User: The target is a bacterial AMIN domain-containing protein: MAAACGGPSSRLITVRSPTGSGPVTFEVKNNTDVPINELYMADSAAVEAAKRVDPNSPEGHAIWGADRLTAAIPTGVRVEISVDRPGRYDVRALDRDRREQHVARLNLQAGGRYILELNEGGWRVR

The starting design is a 63-residue minibinder: MSEVERIFKYVDENLDKISEKELAKLTKIIAKLSGKSFTYVYDRLKKPKKYADDREEIKKMFQ

Backbone model:
Amino acid sequence: MAAACGGPSSRLITVRSPTGSGPVTFEVKNNTDVPINELYMADSAAVEAAKRVDPNSPEGHAIWGADRLTAAIPTGVRVEISVDRPGRYDVRALDRDRREQHVARLNLQAGGRYILELNEGGWRVR
Amino acid sequence: MSEVERIFKYVDENLDKISEKELAKLTKIIAKLSGKSFTYVYDRLKKPKKYADDREEIKKMFQ
């Protein structure tokens, strides 16, 4: 399993095509070599409007909200993440050492079923 | 009991009813005192079980 530089850092899989109504089902799968310790989701338009805001500041918290995980996601594990409404979302994932993966503009439509796979090559030091 | 310990205790006792405004205020106090970021402290106040070890580390800074 050789990782190629420049390969996908993440992948959004549509498990069930959206029907236009009903809840969004959204899961995150940890395909990395370390636990995913924290996960944040924010409206993509709000993130775009506030590019210069430190996500760890009080102002950033107003955009990203609280960590959505009750427990870290172990390697190879998939968990459901609550998404209250359909929309376009950015996702931030952090490991224990606070390396980050930021996946932008995930389109999660009503009635759809989605898995976001996070891969080892996606980690960045902030 | 330090101010930091009192804040952790107060939030634990009121977690189900504390307003977001009050939680943010208390988060800023601990962040200022500890040198940790706002988000770091906020999550340690909000999720006592997940972050039990980190919470103890913060409290020890003021013993």
């Amino acid at each position: 399993m050789a990782a190629a530089c420049g390969g996908p850092s993440s992948r959004l899989i549509t498990v069930r095509s959206p029907t236009g109504s009903g809840p969004v089902t959204f899961e995150v799968k940890n395909n990395t070599d370390v636990p995913i310790n924290e996960l944040y989701m924010a409206d993509s338009a709000a993130v775009e409007a506030a590019k210069r805001v430190d996500p760890n500041s009080p102002e950033g918290h107003a955009i990203w909200g609280a960590d959505r995980l009750t427990a870290a996601i172990p390697t190879g594990v998939r968990v459901e993440i609550s998404v209250d409404r359909p929309g376009r979302y950015d996702v931030r994932a952090l490991d224990r050492d606070r390396r980050e993966q930021h996946v932008a503009r995930l389109n999660l439509q009503a009635g759809g079923r989605y898995i976001l796979e996070l891969n080892e090559g996606g980690w960045r030091v902030r | 009991m330090s101010e930091v310990e009192r804040i952790f205790k107060y939030v634990d006792e009121n977690l189900d009813k504390i307003s977001e405004k009050e939680l943010a205020k208390l988060t800023k106090i601990i962040a200022k005192l500890s040198g940790k970021s706002f988000t770091y402290v906020y999550d340690r106040l909000k999720k006592p079980k997940k972050y039990a070890d980190d919470r103890e580390e913060i409290k020890k800074m003021f013993q």

How does it sit?

Reply: All structures and binding outcomes here come from computation, not experiment. The binder's third helix lies across the target, with F38, T39 and Y42 against a patch around target N56, P58 and H61. Binder K47 and K50 reach the target loop from D67 to A71. Between these regions, binder D43 hydrogen-bonds to target Y40.

User: What do F38I and D54Q do together?

Reply: The variant is predicted to bind worse. Binder F38 packs against target S57, P58 and H61, while D54 forms a salt bridge with target R96. The mutations remove an aromatic ring and a charge, but with no reliable pose, neither can be singled out. The starting design remains the baseline, the best so far.

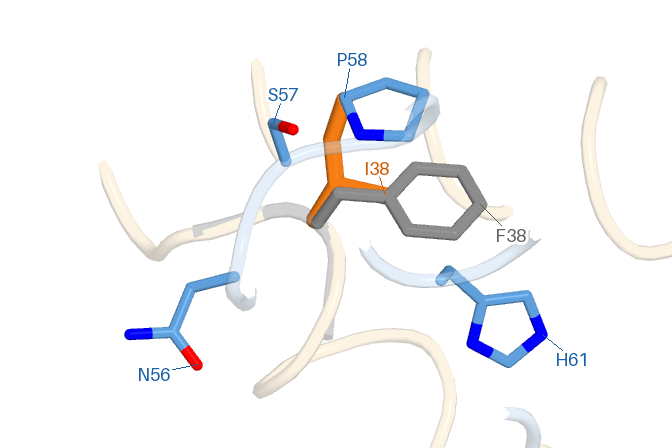
F38I overlaid on the baseline pose, with the old side chain gray, the new one orange, and target N56, S57, P58 and H61 blue. Throughout, dashed lines are the polar contacts of just the one model drawn; the text goes by what most predictions agree on, which may be fewer bonds.

User: And K50I?

Reply: It is predicted to destabilize the complex and is dropped. Binder K50 hydrogen-bonds to the backbone of target N37 and L69, pairs with D67, and packs on T70 and A71. The variant's pose is uncertain, but isoleucine lacks the charged amine, which probably explains the loss.

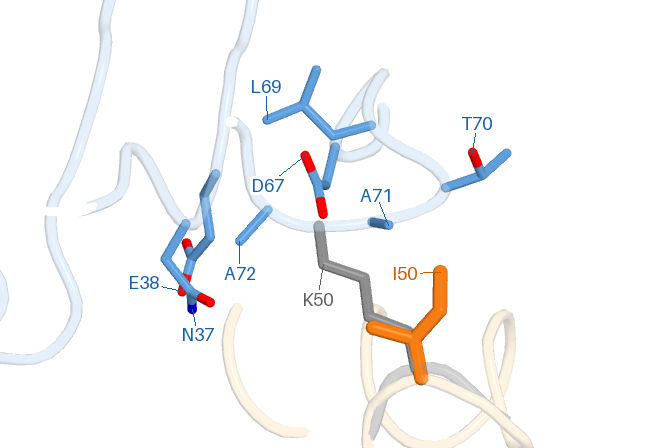
K50I overlaid on the baseline pose near target N37, D67, L69, T70 and A71.

User: What about T39M with Y42E?

Reply: This pair is predicted to bind worse, so the baseline stands. Binder T39 packs on target Y40 and N56 and hydrogen-bonds to the N56 backbone, while Y42 rests on target H61. No dependable pose emerges, and losing either the threonine hydroxyl or the tyrosine ring could matter.

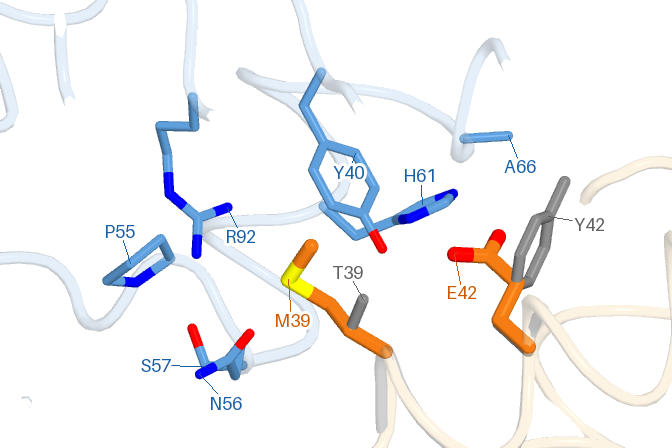
T39M and Y42E overlaid on the baseline pose near target Y40, N56 and H61.

User: How do S37N and K47Y fare?

Reply: Together they are predicted to stabilize the complex, and they join the baseline. Binder S37 only grazes target N56, whereas asparagine packs against it. At binder position 47, tyrosine gives up lysine's salt bridge to target D67 and hydrogen bond to the L69 backbone, but still bonds to the D67 backbone and now packs on that residue. Binder R44 also no longer sits near the like-charged target R98. Added packing may help, though the credit cannot be divided.

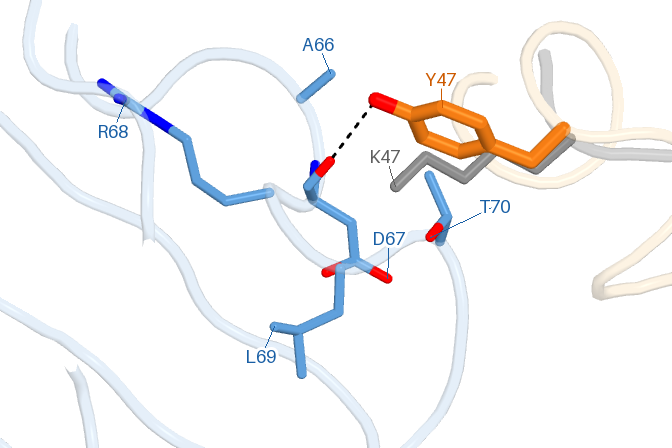
K47Y beside target D67, L69 and T70.

User: What happens with F38V?

Reply: It is predicted to bind far worse and is discarded. Besides its ring contacts, binder F38 now makes a backbone hydrogen bond with target N56. The variant cannot be placed reliably, but valine is probably too small to cover target P58 and H61.

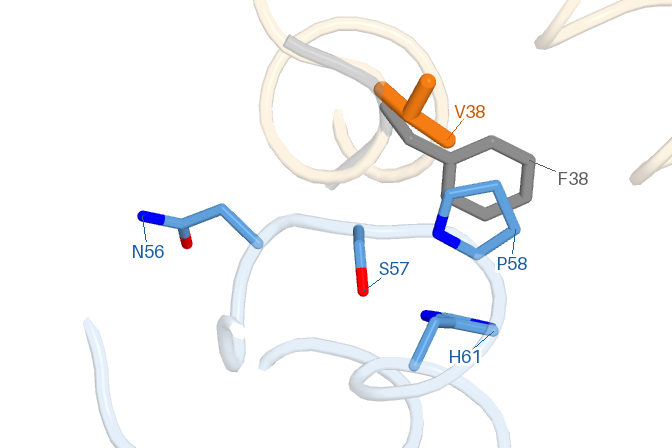
F38V overlaid on the baseline pose near target N56, S57, P58 and H61.

User: And F38P with Y42F?

Reply: They are predicted to destabilize the complex greatly, and neither is kept. Proline removes both the aromatic ring and the backbone NH at binder position 38. Binder Y42, which packs on target H61 and A66, loses only its hydroxyl. Proline seems the likelier cause, but the pose is unresolved and the mutations are not separated.

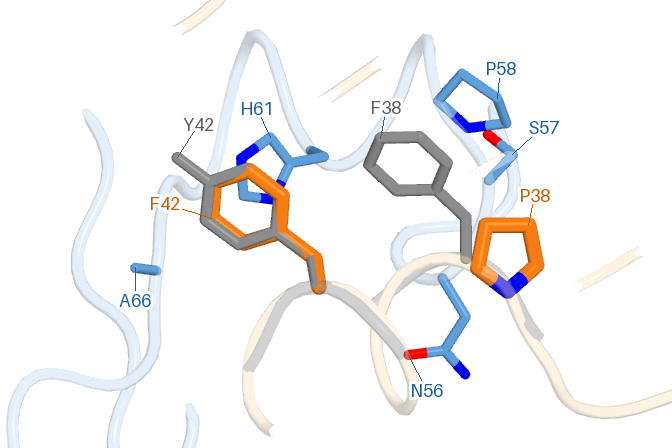
F38P and Y42F overlaid on the baseline pose near target P58, H61 and A66.

User: What does Y42E do alongside K46R?

Reply: The combination is predicted to bind much worse and is set aside. Binder Y42 and K46 both lean on target A66, with Y42 also against H61. Glutamate cannot offer a ring's flat surface, and arginine adds bulk, but no trustworthy pose shows which matters.

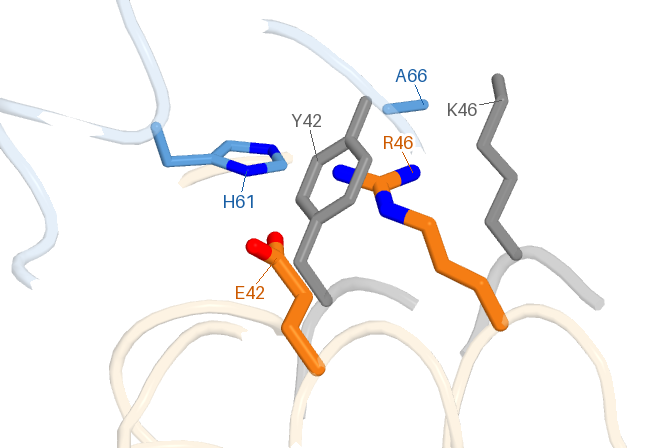
Y42E and K46R with target H61 and A66.

User: What about K46L?

Reply: Leucine is predicted to bind better and enters the baseline. It only brushes target A66, where lysine packs, yet neighboring binder Y47 gains packing on target L69 and T70. The benefit may therefore be indirect, with a shorter, uncharged, helix-friendly residue letting the tyrosine settle.

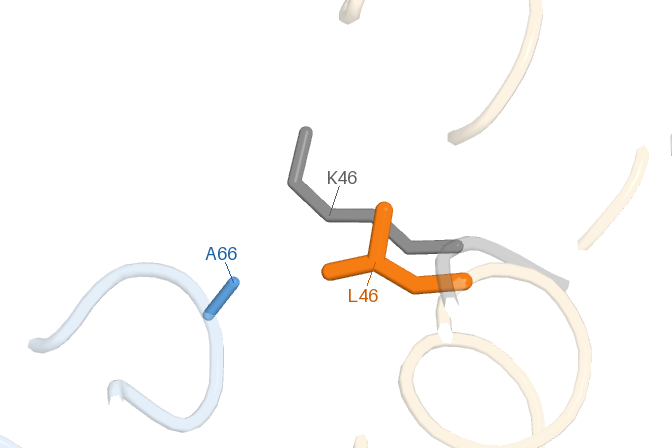
K46L beside target A66.

User: How about A24N and T39Q?

Reply: These are predicted to stabilize the complex, and both carry forward. Binder Q39 keeps the packing on target Y40 and N56 and the backbone bond to N56. It trades threonine's hydrogen bond to the target P55 backbone for bonds to H61 and the G65 backbone, plausibly through its longer reach. Binder N24 just touches target H61, where alanine has no steady contact. Elsewhere, binder E20 gains a hydrogen bond to H61, while Y47 loses its packing on target L69. Neither mutation is tested alone.

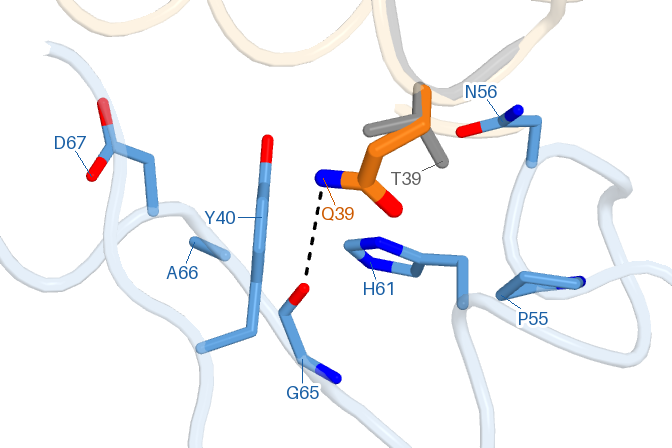
T39Q among target Y40, P55, N56, H61 and G65.

User: What does F38V do on this baseline?

Reply: It is again predicted to bind far worse and is rejected. Its pose is unreliable, and the added hydrogen bonds nearby apparently cannot replace the binder ring's packing on target S57, P58 and H61.

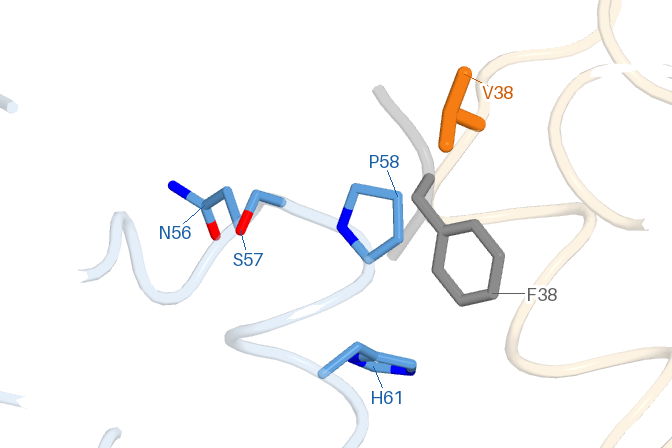
F38V with target N56, S57, P58 and H61.

User: And N24Y with K50H?

Reply: The pair is predicted to destabilize the complex severely, leaving the baseline unchanged. Tyrosine adds bulk where binder N24 skims target H61. Histidine, shorter than lysine and mostly neutral, is unlikely to keep binder K50's salt bridge to target D67 and its backbone hydrogen bonds. Without a credible pose, either could be responsible.

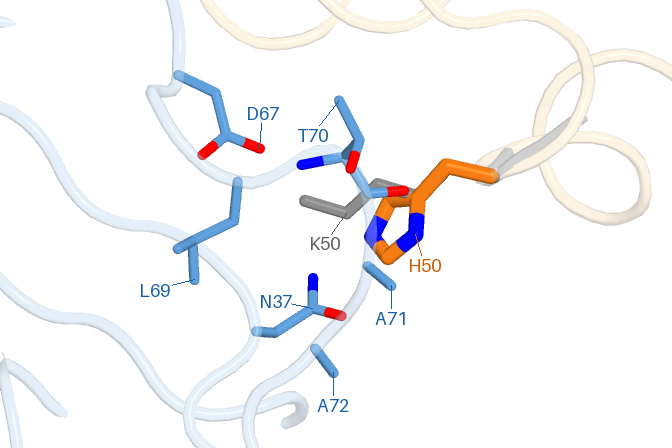
K50H overlaid on the baseline pose near target N37, D67 and L69.

User: What comes of N37L?

Reply: This variant is predicted to bind far worse and is not retained. Binder N37 packs on target N56, and the variant has no convincing pose. Leucine is similar in size, so polarity or the shape of the binder loop may matter, but the contacts don't settle it.

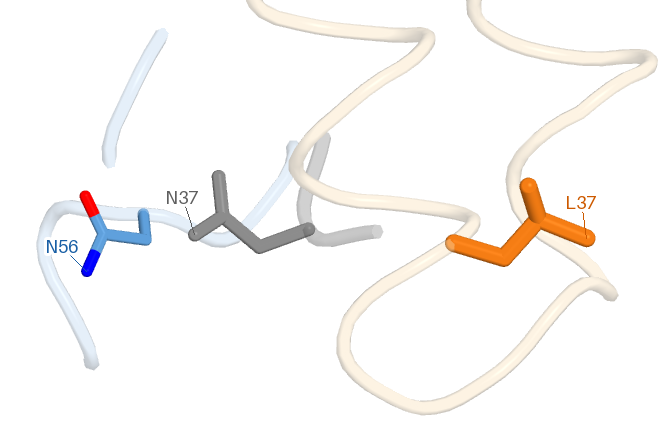
N37L overlaid on the baseline pose beside target N56.

User: How does Y47H do?

Reply: Histidine is predicted to bind worse, so binder Y47 stays. The hydrogen bond to the target D67 backbone survives, but the packing on D67 and T70 disappears. This suggests that the larger ring's surface contributes beyond the hydrogen bond.

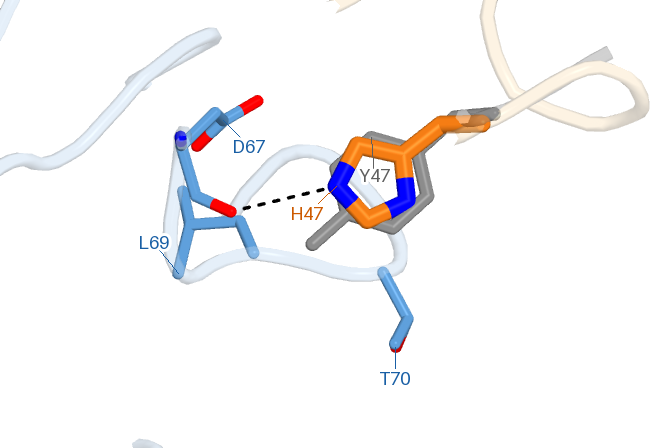
Y47H beside target D67, L69 and T70.

User: What about N24S and Q39F?

Reply: They are predicted to destabilize the complex sharply and are dropped. Binder N24 has little contact to lose, whereas phenylalanine cannot make Q39's side-chain hydrogen bonds to target H61 and G65. That points toward Q39F, tentatively, since the mutations are paired and the pose is uncertain.

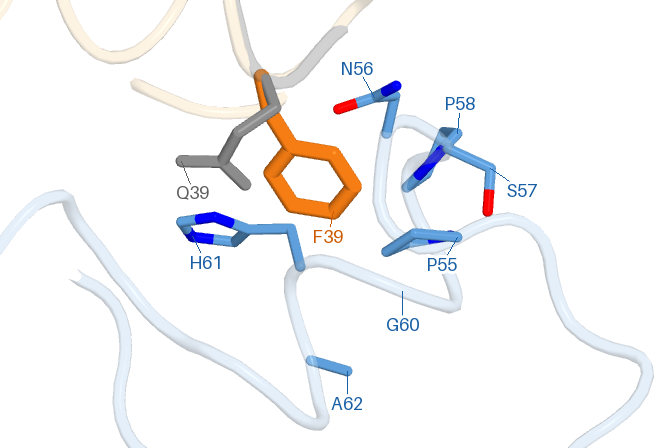
Q39F overlaid on the baseline pose near target P55, N56 and H61.

User: And Q39N with L46R?

Reply: This design is predicted to bind much worse, and the baseline holds. The shorter binder N39 keeps its packing and its bonds to target N56 and H61, and adds a hydrogen bond to Y40, but misses G65. Binder R46 makes no steady contact, losing leucine's light touch on target A66, and binder E20 loses its bond to H61. These modest shifts do not clearly explain so large a drop.

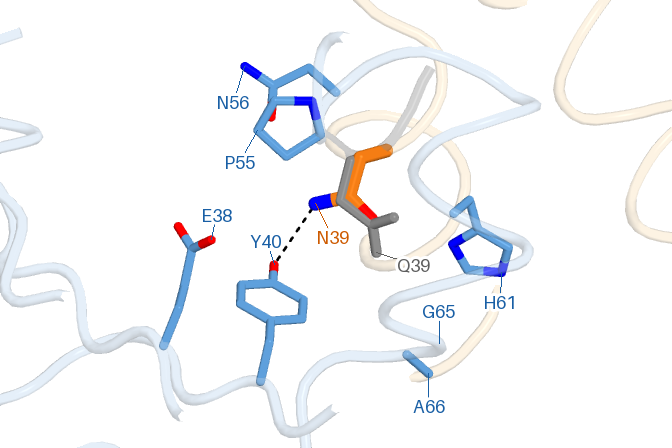
Q39N among target Y40, N56, H61 and G65.

User: What does Y42E do alone?

Reply: It is predicted to bind far worse and is discarded. No reliable pose is found, but a charged carboxylate is probably a poor substitute for the binder ring lying on target H61 and A66. It may also account for the earlier losses in pairs containing it.

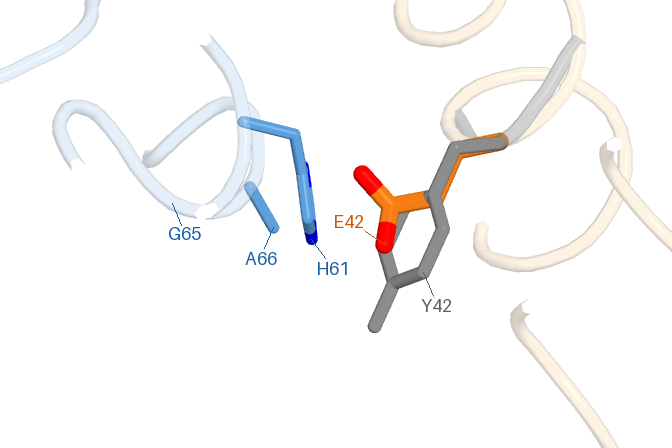
Y42E overlaid on the baseline pose near target H61, G65 and A66.

User: What about D43N?

Reply: It is predicted to stabilize the complex and is kept. Binder D43 sits near the acidic target E38 and D67, and asparagine removes that like-charge pairing while preserving the hydrogen bond to target Y40. Its contacts with D67 go, as does binder Q39's bond to target G65, while binder Y47 regains packing on target L69. Relief of repulsion probably outweighs the losses.

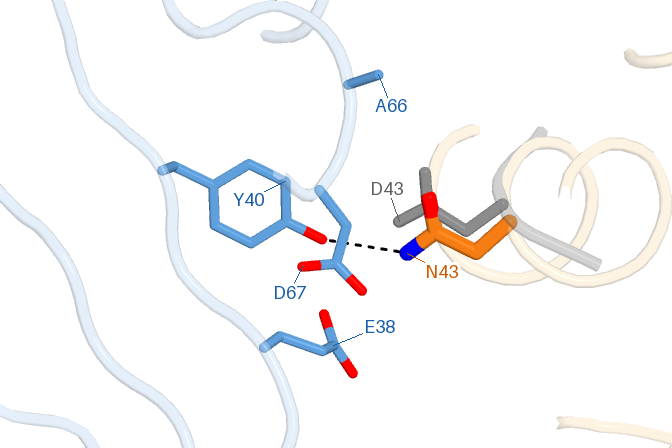
D43N among target E38, Y40 and D67.

User: Which design is best overall?

Reply: The design from that round, carrying A24N, S37N, T39Q, D43N, K46L and K47Y, is predicted to bind far better than the start, with a confidently modelled interface.

Its sequence is: MSEVERIFKYVDENLDKISEKELNKLTKIIAKLSGKNFQYVYNRLLYPKKYADDREEIKKMFQ

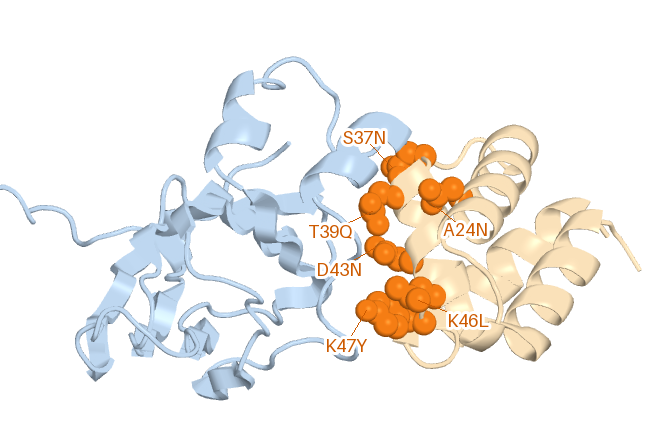
The final complex, with the target pale blue, the binder pale orange, and side chains that differ from the start as orange spheres.

User: What does this target want from a binder?

Reply: The predictions favor aromatic rings at binder positions 38 and 42, covering target P58 and H61, and tyrosine at 47 against the target's D67 to T70 loop. They favor lysine at binder 50, to reach target D67 and nearby backbone, and asparagine at binder 43, to bond with target Y40 without bringing negative charge near E38 and D67. Leucine is preferred to lysine at binder 46, and asparagine to leucine at 37. Glutamine at binder 39, bonding to target H61, also appears suitable, though it is tested only in combination.

They argue against small branched residues at binder 38, acids at 42 or 43, a smaller ring at 47, and replacing the charged lysine at 50 with a hydrophobic side chain.